# Tuning a two-helix minibinder against an Mth938-like protein

The target is an Mth938-like domain-containing protein. Its binding site combines two strand residues, a serine and a lysine, with loops that present a tryptophan and a mix of polar and hydrophobic neighbors. The structures and binding effects described here are all computational predictions, not measurements.

Target sequence: MKIEHYSWGKIVIDGQIYTSDVIIYPDHVNASWWRKEGHNLHVEDLIDVIAANPESVIIGTGALGVMKVPKETEAHLESRGIRVHVERTGKAVELFHTLQKDKKVIAALHLTC

Starting binder: SKIEEYREMLREPEEEYEELIRELEEEAGGGDEEARERLRRIRRDFEEFVRILYDLMEEAANQ

Structure prediction before any mutation:
């Protein structure tokens, strides 16, 4: 899956336009990603990501970084052998381009705040 | 200045919001319920985004 463009509230992946928060897997996009708490990312919001067992997960926290990633969530992912990267979404997109070249990477991206 | 930086951070999001709203309003006007839901969500998110930036600008002005 290739990110072609990201701007506030919109992401283009493999020619498809998405206007909701997304999780990008190596072979598909989940565009129905919903979080129990909109600005706090919990382990239960990432169960399918954990089951996919990536080498790295990149978490895009929004344009202003408003979505928080609790230490417990990061520690849980690391305990499963998943390297965690937390960045504002613009930088998360750049990092995704870099890491996907030679790693199994999943990106969970908040597109607005 | 911090205030100028925060105002600059609003430029792209405001332009993207106007474009998204224009597109979704056309689809929603055609009876597309999914487009109506996306429209409500995008409006809510943009209002929150603007509020956060203006709060930051106000804090910077009081320092």
């Amino acid at each position: 899956m290739k990110i072609e463009h990201y701007s506030w509230g919109k992401i283009v992946i493999d020619g498809q336009i998405y206007t909701s928060d997304v999780i990008i897997y190596p072979d598909h996009v989940n565009a129905s990603w919903w979080r129990k708490e909109g600005h706090n990312l919990h382990v239960e919001d990432l169960i399918d990501v954990i089951a996919a067992n990536p080498e790295s997960v990149i978490i895009g926290t929004g344009a202003l970084g408003v979505m928080k990633v609790p230490k417990e969530t990061e520690a849980h992912l690391e305990s499963r052998g998943i390297r965690v990267h937390v960045e504002r979404t613009g930088k998360a997109v750049e990092l995704f381009h870099t890491l996907q070249k030679d790693k199994k990477v999943i990106a969970a991206l908040h597109l607005t705040c | 200045s911090k205030i100028e930086e925060y105002r600059e951070m609003l430029r792209e999001p405001e332009e993207e919001y106007e474009e998204l709203i224009r597109e979704l309003e056309e689809e929603a006007g055609g009876g597309d319920e999914e487009a109506r839901e996306r429209l409500r969500r995008i409006r809510r998110d943009f209002e929150e985004f603007v509020r956060i930036l203006y709060d930051l600008m106000e804090e910077a002005a009081n320092q």

The 63-residue binder meets the site with two helices. Helix 1 lies against the target's Ser7, Trp8, Gly9 and Lys10. Helix 2 also touches Trp8 and reaches the target's Thr19, Ser20, His39, Leu64, Thr112 and Cys113. Each step mutates the binder and compares it with the parent sequence, the best design up to that point.

## 1. Glu19Lys + Leu20Phe

With Glu19Lys + Leu20Phe in place, the binder is predicted to underperform the parent sequence. On helix 1, Glu19 only grazes the target's Lys10, and lysine there makes no steady contact. Phe20 extends leucine's packing on target Gly9 to Trp8, Lys10 and Thr19, but binder Glu16 loses its salt bridge to Lys10. Charge repulsion or crowding could be responsible, so the starting design stays.

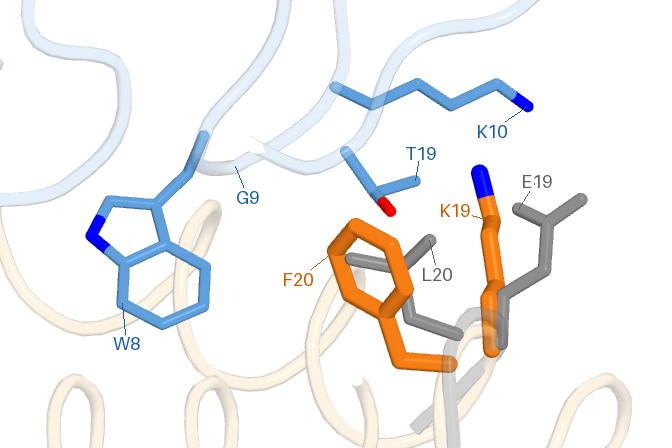
Glu19Lys + Leu20Phe near Trp8, Gly9, Lys10 and Thr19, with old side chains in gray, new ones in orange and target residues in blue. These views use one predicted model apiece and draw its polar contacts as dashes; the discussion ignores those that don't recur across predictions.

## 2. Arg41Leu + Asp45Asn

For binding to the target, Arg41Leu + Asp45Asn is predicted to be harmful. Arg41, on helix 2, hydrogen-bonds to the backbone of target Thr19 and rests against Ser20, while leucine holds neither contact. Asn45 still packs on the target's Trp8 and Thr112 but lacks aspartate's hydrogen bond to Thr112. Binder Glu48 also loses its bond to target His39, so several polar links disappear together.

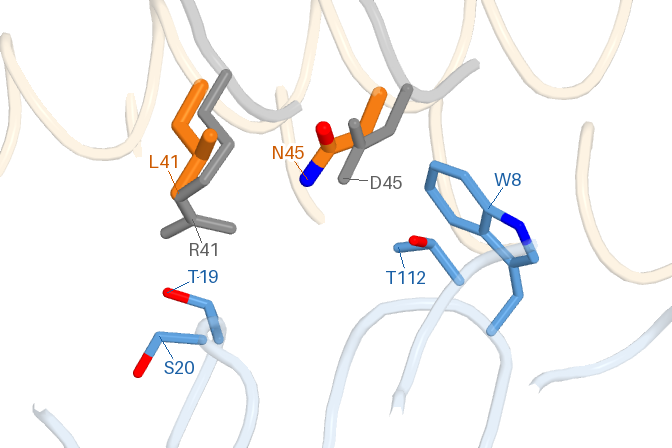
Arg41Leu + Asp45Asn beside the target's Trp8, Thr19, Ser20 and Thr112.

## 3. Phe46Ile + Glu48Asp

The predicted effect of Phe46Ile + Glu48Asp is that binding gets far weaker. In the parent's helix 2, Phe46 packs against target Trp8, while Glu48 hydrogen-bonds to His39 and touches Cys113. The mutant cannot be placed on the target with confidence. Losing an aromatic ring and shortening an acid's reach are both plausible causes.

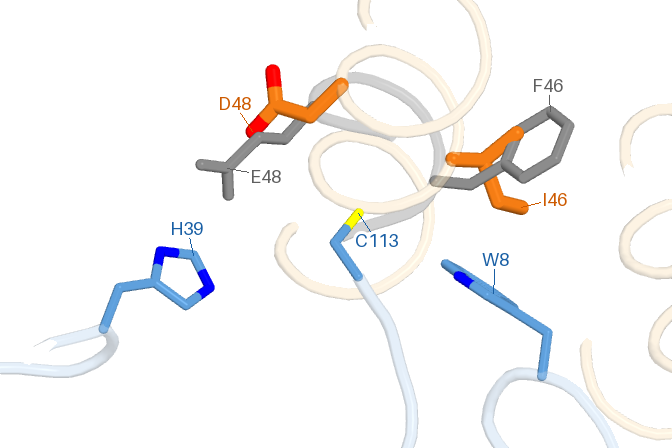
Phe46Ile + Glu48Asp with the target's Trp8, His39 and Cys113.

## 4. Phe46Val + Glu48Asp

With Phe46Val + Glu48Asp, the modelled binder falls far behind the parent sequence, again without a reliable pose. Valine, like isoleucine, is beta-branched, less suited to a helix and smaller than the ring that meets target Trp8. Because both attempts include Glu48Asp, they cannot show which position matters more.

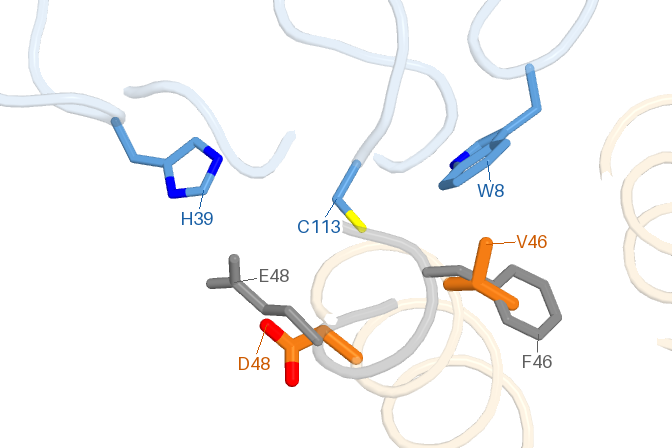
Phe46Val + Glu48Asp with the target's Trp8, His39 and Cys113.

## 5. Tyr17Glu

Tyr17Glu is expected to hurt binding. This helix 1 position packs against target Trp8 both before and after the mutation, so the contact survives while its chemistry changes. A broad aromatic ring is probably a better neighbor for tryptophan than a charged group that prefers water.

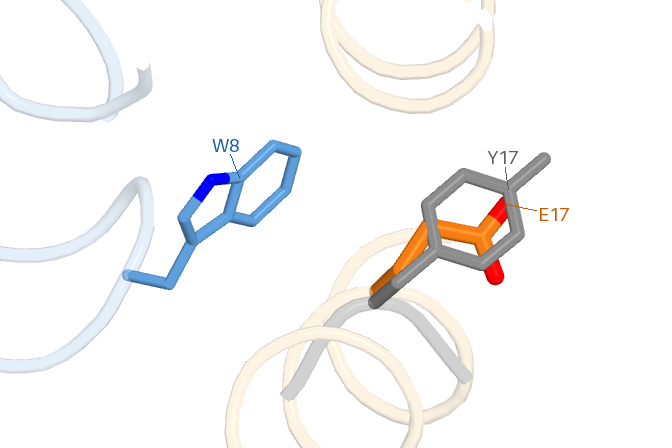
Tyr17Glu next to the target's Trp8.

## 6. Glu48Gln + Leu53Glu

Binding is predicted to get weaker with Glu48Gln + Leu53Glu. Gln48 keeps the contact with target Cys113 but drops the hydrogen bond to His39. Further along helix 2, Leu53 packs against target Leu64, whereas glutamate, a poor match for that hydrophobic residue, hardly reaches it.

Elsewhere, binder Glu23 replaces Glu16 as the salt-bridge partner of target Lys10, and Glu12 leaves target Ser7. New hydrogen bonds from Glu16 to the target's Trp8 backbone and from Arg41 to its Thr19 apparently do not compensate.

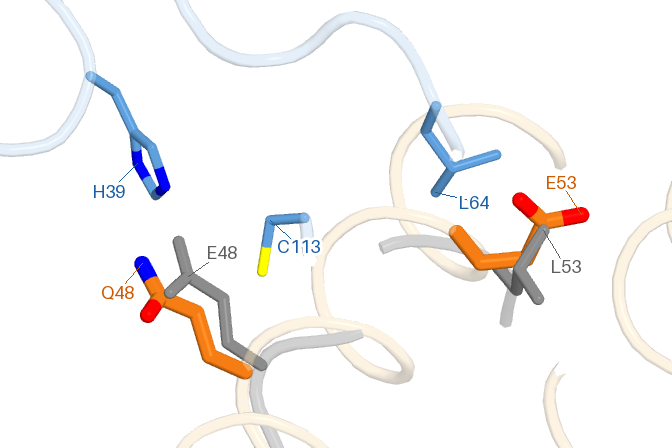
Glu48Gln + Leu53Glu near the target's His39, Leu64 and Cys113.

## 7. Arg38Tyr + Asp45Glu

Carrying Arg38Tyr + Asp45Glu, the binder is computed to do far worse than the parent sequence, and its placement becomes uncertain. In the parent's helix 2, Arg38 only brushes target Thr19, while Asp45 sits against Trp8 and Thr112. A longer acid may not fit there, though the new tyrosine could also be responsible.

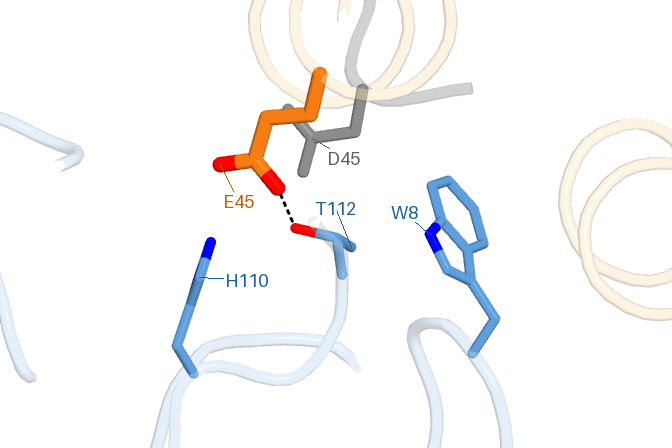
Asp45Glu among the target's Trp8, His110 and Thr112.

## 8. Glu16Ala + Leu20Phe

The models find Glu16Ala + Leu20Phe detrimental to binding. Alanine gives up Glu16's hydrogen bond to target Ser7 and its salt bridge to Lys10, leaving a faint touch on Trp8. Phe20 rests on target Thr19 instead of Gly9. Helix 2 loosens too, with Arg41, Glu48 and Leu53 losing links to the target's Thr19 backbone, His39 and Leu64, respectively. Phe20 has now appeared in two weaker designs, though never alone.

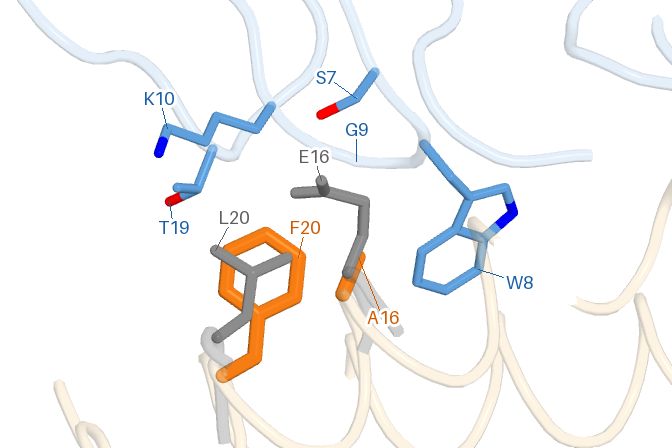
Glu16Ala + Leu20Phe beside the target's Ser7, Trp8, Gly9, Lys10 and Thr19.

## 9. Arg41Ser + Phe49Trp

Arg41Ser + Phe49Trp makes predicted binding far weaker. The short serine loses Arg41's hold on target Thr19 and Ser20. On the same helix, Trp49 keeps phenylalanine's contacts with target Trp8, Leu64 and Cys113 and adds Ala63.

Binder Met9 gains target Leu64, but Ile52 loses it, Glu12 leaves target Ser7, and the salt bridge from Glu16 to target Lys10 breaks. The larger ring may shift the binder just as its arginine anchor is removed.

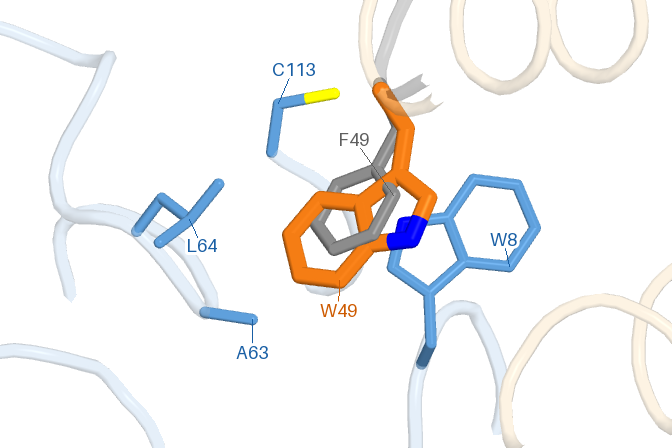
Phe49Trp among the target's Trp8, Ala63, Leu64 and Cys113.

## 10. Phe49Val

With Phe49Val in place, the binder roughly matches the parent sequence in the predictions. Valine still packs against the target's Trp8, Leu64 and Cys113, and binder Glu12 and Glu16 now reach Trp8 too. Position 49 apparently does not need an aromatic ring. With no clear gain, the starting design remains the parent.

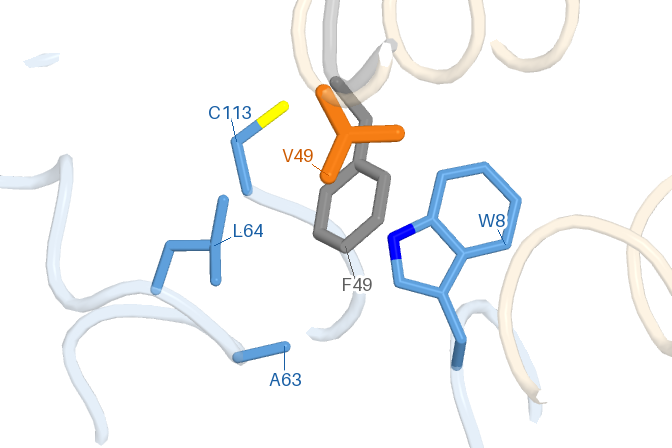
Phe49Val among the target's Trp8, Ala63, Leu64 and Cys113.

## 11. Glu16Asp

For binding to the target, Glu16Asp is predicted to be beneficial. The shorter acid gives up the hydrogen bond to target Ser7 and the salt bridge to Lys10. It instead packs against both Ser7 and Trp8 and hydrogen-bonds to the Trp8 backbone. Binder Glu23 takes over the salt bridge, while Glu12 leaves Ser7.

Aspartate may let helix 1 settle snugly against this stretch of the target while Lys10 keeps a partner. The mutation is carried forward.

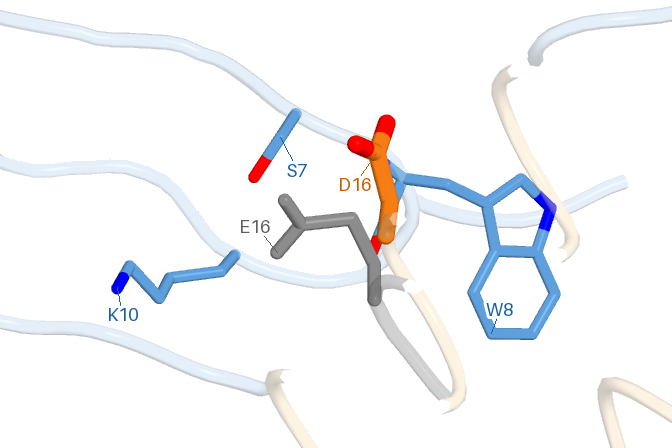
Glu16Asp beside the target's Ser7, Trp8 and Lys10.

## 12. Arg38Ala + Asp45Ala

The computed effect of Arg38Ala + Asp45Ala is that binding gets stronger. Position 38 remains in only marginal contact with target Thr19. Ala45 loses the hydrogen bond to target Thr112 but still packs against it and Trp8.

A small, nonpolar side chain may suit this spot better than a partly buried acid, which would also fit the poorer designs containing Asn45 or Glu45. Alanine favors helices as well, so either mutation could contribute. Both join the parent sequence.

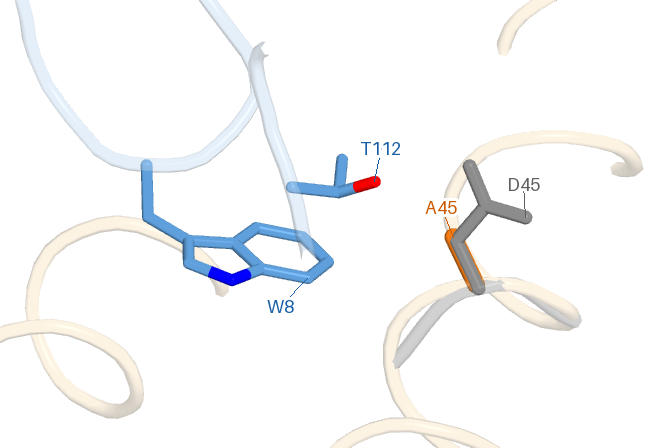
Asp45Ala against the target's Trp8 and Thr112.

## 13. Pro13Val + Phe49Ser

With Pro13Val + Phe49Ser, the binder is expected to outperform the parent sequence. Val13 keeps proline's contact with target Trp8 and restores a backbone NH to helix 1. Ser49 gives up phenylalanine's packing on target Ala63, Leu64 and Cys113, but stays against Trp8 and gains a hydrogen bond to it. Binder Ile42 now reaches Trp8 as well.

The tryptophan seems to gain a closer fit and a polar partner, although neither mutation can be credited alone. Both are kept.

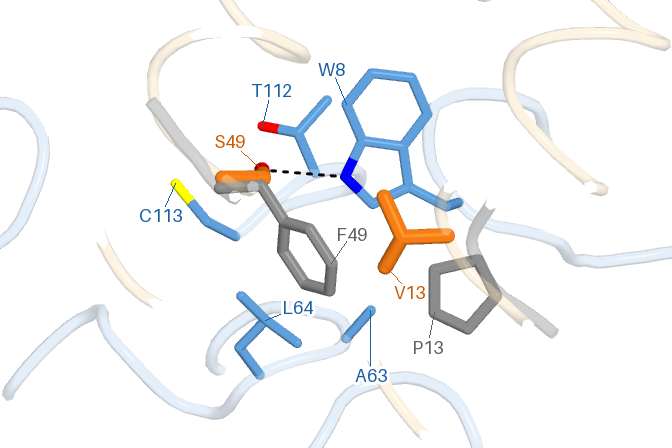
Pro13Val + Phe49Ser around the target's Trp8, Ala63, Leu64, Thr112 and Cys113.

## 14. Leu20Met + Ser49Ala

Leu20Met + Ser49Ala is predicted to be very harmful to binding. Met20 spreads beyond leucine's contacts with target Gly9 and Lys10 to Trp8 and Thr19. Ala49 has no hydroxyl to bond with Trp8 and only skims it, Leu64 and Cys113. Binder Asp16 also leaves target Ser7, and Ile52 leaves target Val66.

Alanine may offer neither serine's hydrogen bond nor the packing of valine or phenylalanine, though Met20 could share the blame.

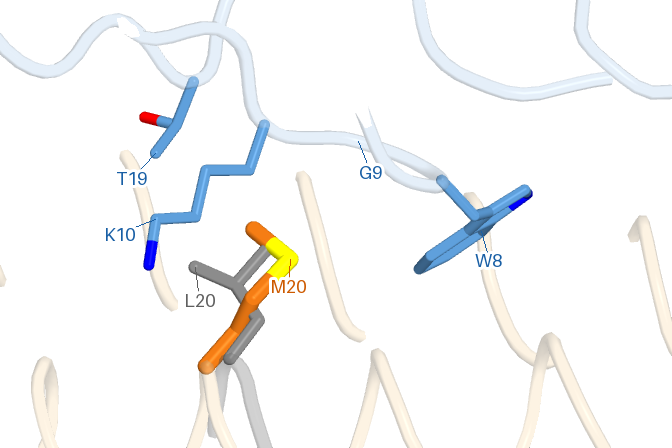
Leu20Met near the target's Trp8, Gly9, Lys10 and Thr19.

## 15. Arg41Thr + Leu53Met

Modelled binding gets weaker with Arg41Thr + Leu53Met. Met53 preserves leucine's packing against target Leu64. Thr41, however, makes no lasting contact where arginine hydrogen-bonds to target Thr19, including its backbone, and lies against Ser20. As with leucine and serine at position 41, lost reach and hydrogen bonding are the likelier explanation.

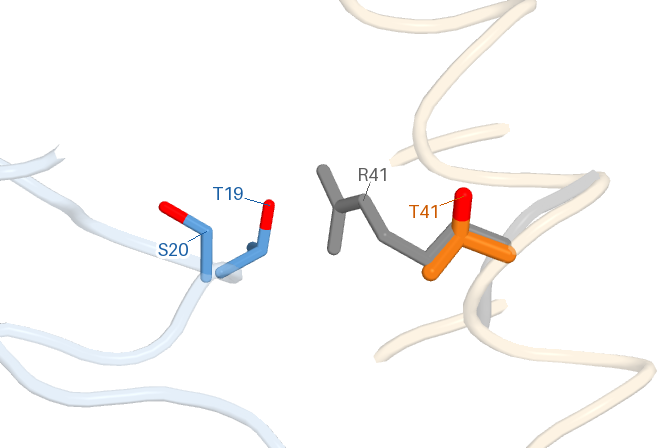
Arg41Thr near the target's Thr19 and Ser20.

## 16. Leu20Lys + Glu48Lys

With Leu20Lys + Glu48Lys in place, the binder is predicted to trail the parent sequence badly, and no trustworthy pose emerges. In the parent, Leu20 packs against target Gly9 and Lys10, and Glu48 against Cys113. Lysine at position 20 would face another positive charge, while lysine at 48 reverses an interface charge. Either could unsettle the complex.

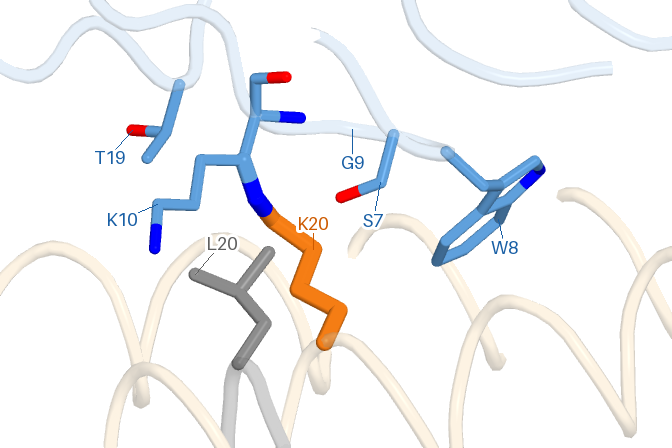
Leu20Lys beside the target's Ser7, Trp8, Gly9, Lys10 and Thr19.

## 17. Glu47Arg

For predicted binding, Glu47Arg is essentially inconsequential. Neither side chain at this helix 2 position makes steady contact with the target, which probably explains why a charge reversal is tolerated. The parent sequence keeps Glu47.

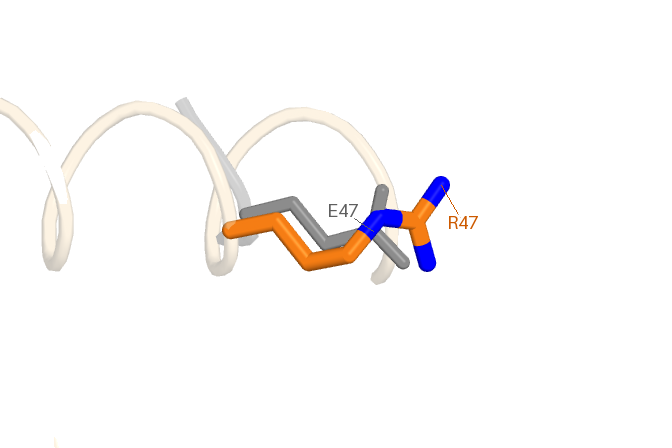
Glu47Arg, with no target residue close enough to be drawn.

## 18. Ile42Phe

The expected effect of Ile42Phe is that binding gets far weaker. Isoleucine, on helix 2, touches only target Trp8, whereas phenylalanine also reaches Gly9, Thr19 and Thr112. Binder Leu20 gains contact with Trp8, but Ser49 stops packing against it and Arg41 loses a hydrogen bond to Thr19. The ring probably crowds the interface and displaces more useful interactions.

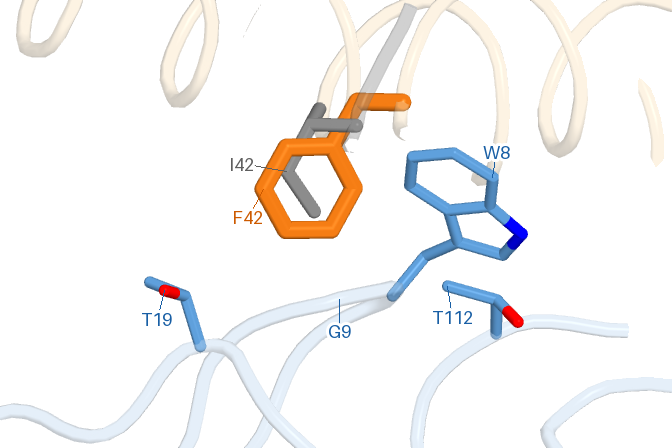
Ile42Phe among the target's Trp8, Gly9, Thr19 and Thr112.

## 19. Ile52Pro + Leu53Tyr

With Ile52Pro + Leu53Tyr, the binder is computed to fall far short of the parent sequence. Ile52 packs against target Val66 and Cys113, but proline keeps only a trace of the Val66 contact and may distort helix 2. Tyr53 loses leucine's hold on target Leu64.

Binder Val13 picks up Leu64, and Ser49 packs against Cys113 and bonds to its backbone as Glu48 lets go of it. These gains do not appear to replace the lost hydrophobic packing.

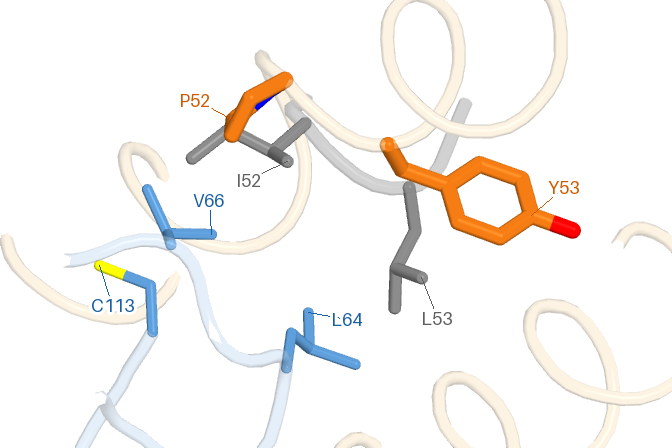
Ile52Pro + Leu53Tyr near the target's Leu64, Val66 and Cys113.

## What this target wants from a binder

The best design comes from step 13 and combines Pro13Val + Glu16Asp + Arg38Ala + Asp45Ala + Phe49Ser. It is predicted to bind far better than the start, with a confidently modelled interface.

Final binder: SKIEEYREMLREVEEDYEELIRELEEEAGGGDEEAREALRRIRRAFEESVRILYDLMEEAANQ

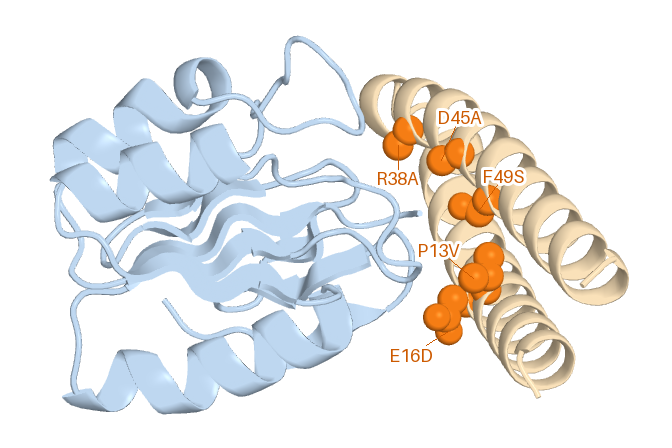
The whole final complex, with the target in pale blue, the binder in pale orange and side chains that differ from the start as orange spheres.

The predictions favor a close fit around the target's Trp8. The binder surrounds it with Val13, Ile42 and Ala45, the aromatic Tyr17 and Phe46, and two short hydrogen-bonding residues, Asp16 and Ser49. Single mutations support aspartate over glutamate at 16, tyrosine over glutamate at 17, and isoleucine over phenylalanine at 42. Most other preferences rest on paired mutations and are less certain.

Around that center, the models favor a long hydrogen-bond donor, Arg41, for target Thr19, and an acid, Glu23, with Leu20 beside it for target Lys10. The binder's hydrophobic Met9, Ile52 and Leu53 cover the target's Leu64, Val66 and Cys113. Glu48 also touches Cys113, and every design that replaces it fares worse, though always alongside another mutation.

The predictions argue against extra bulk at binder positions 20, 42 and 45, shortening Arg41, placing lysine near target Lys10, and introducing charge or proline opposite the Leu64 and Val66 patch. Touching more of this target is no guarantee of progress, and the designs predicted to improve mostly use smaller side chains that fit their neighbors.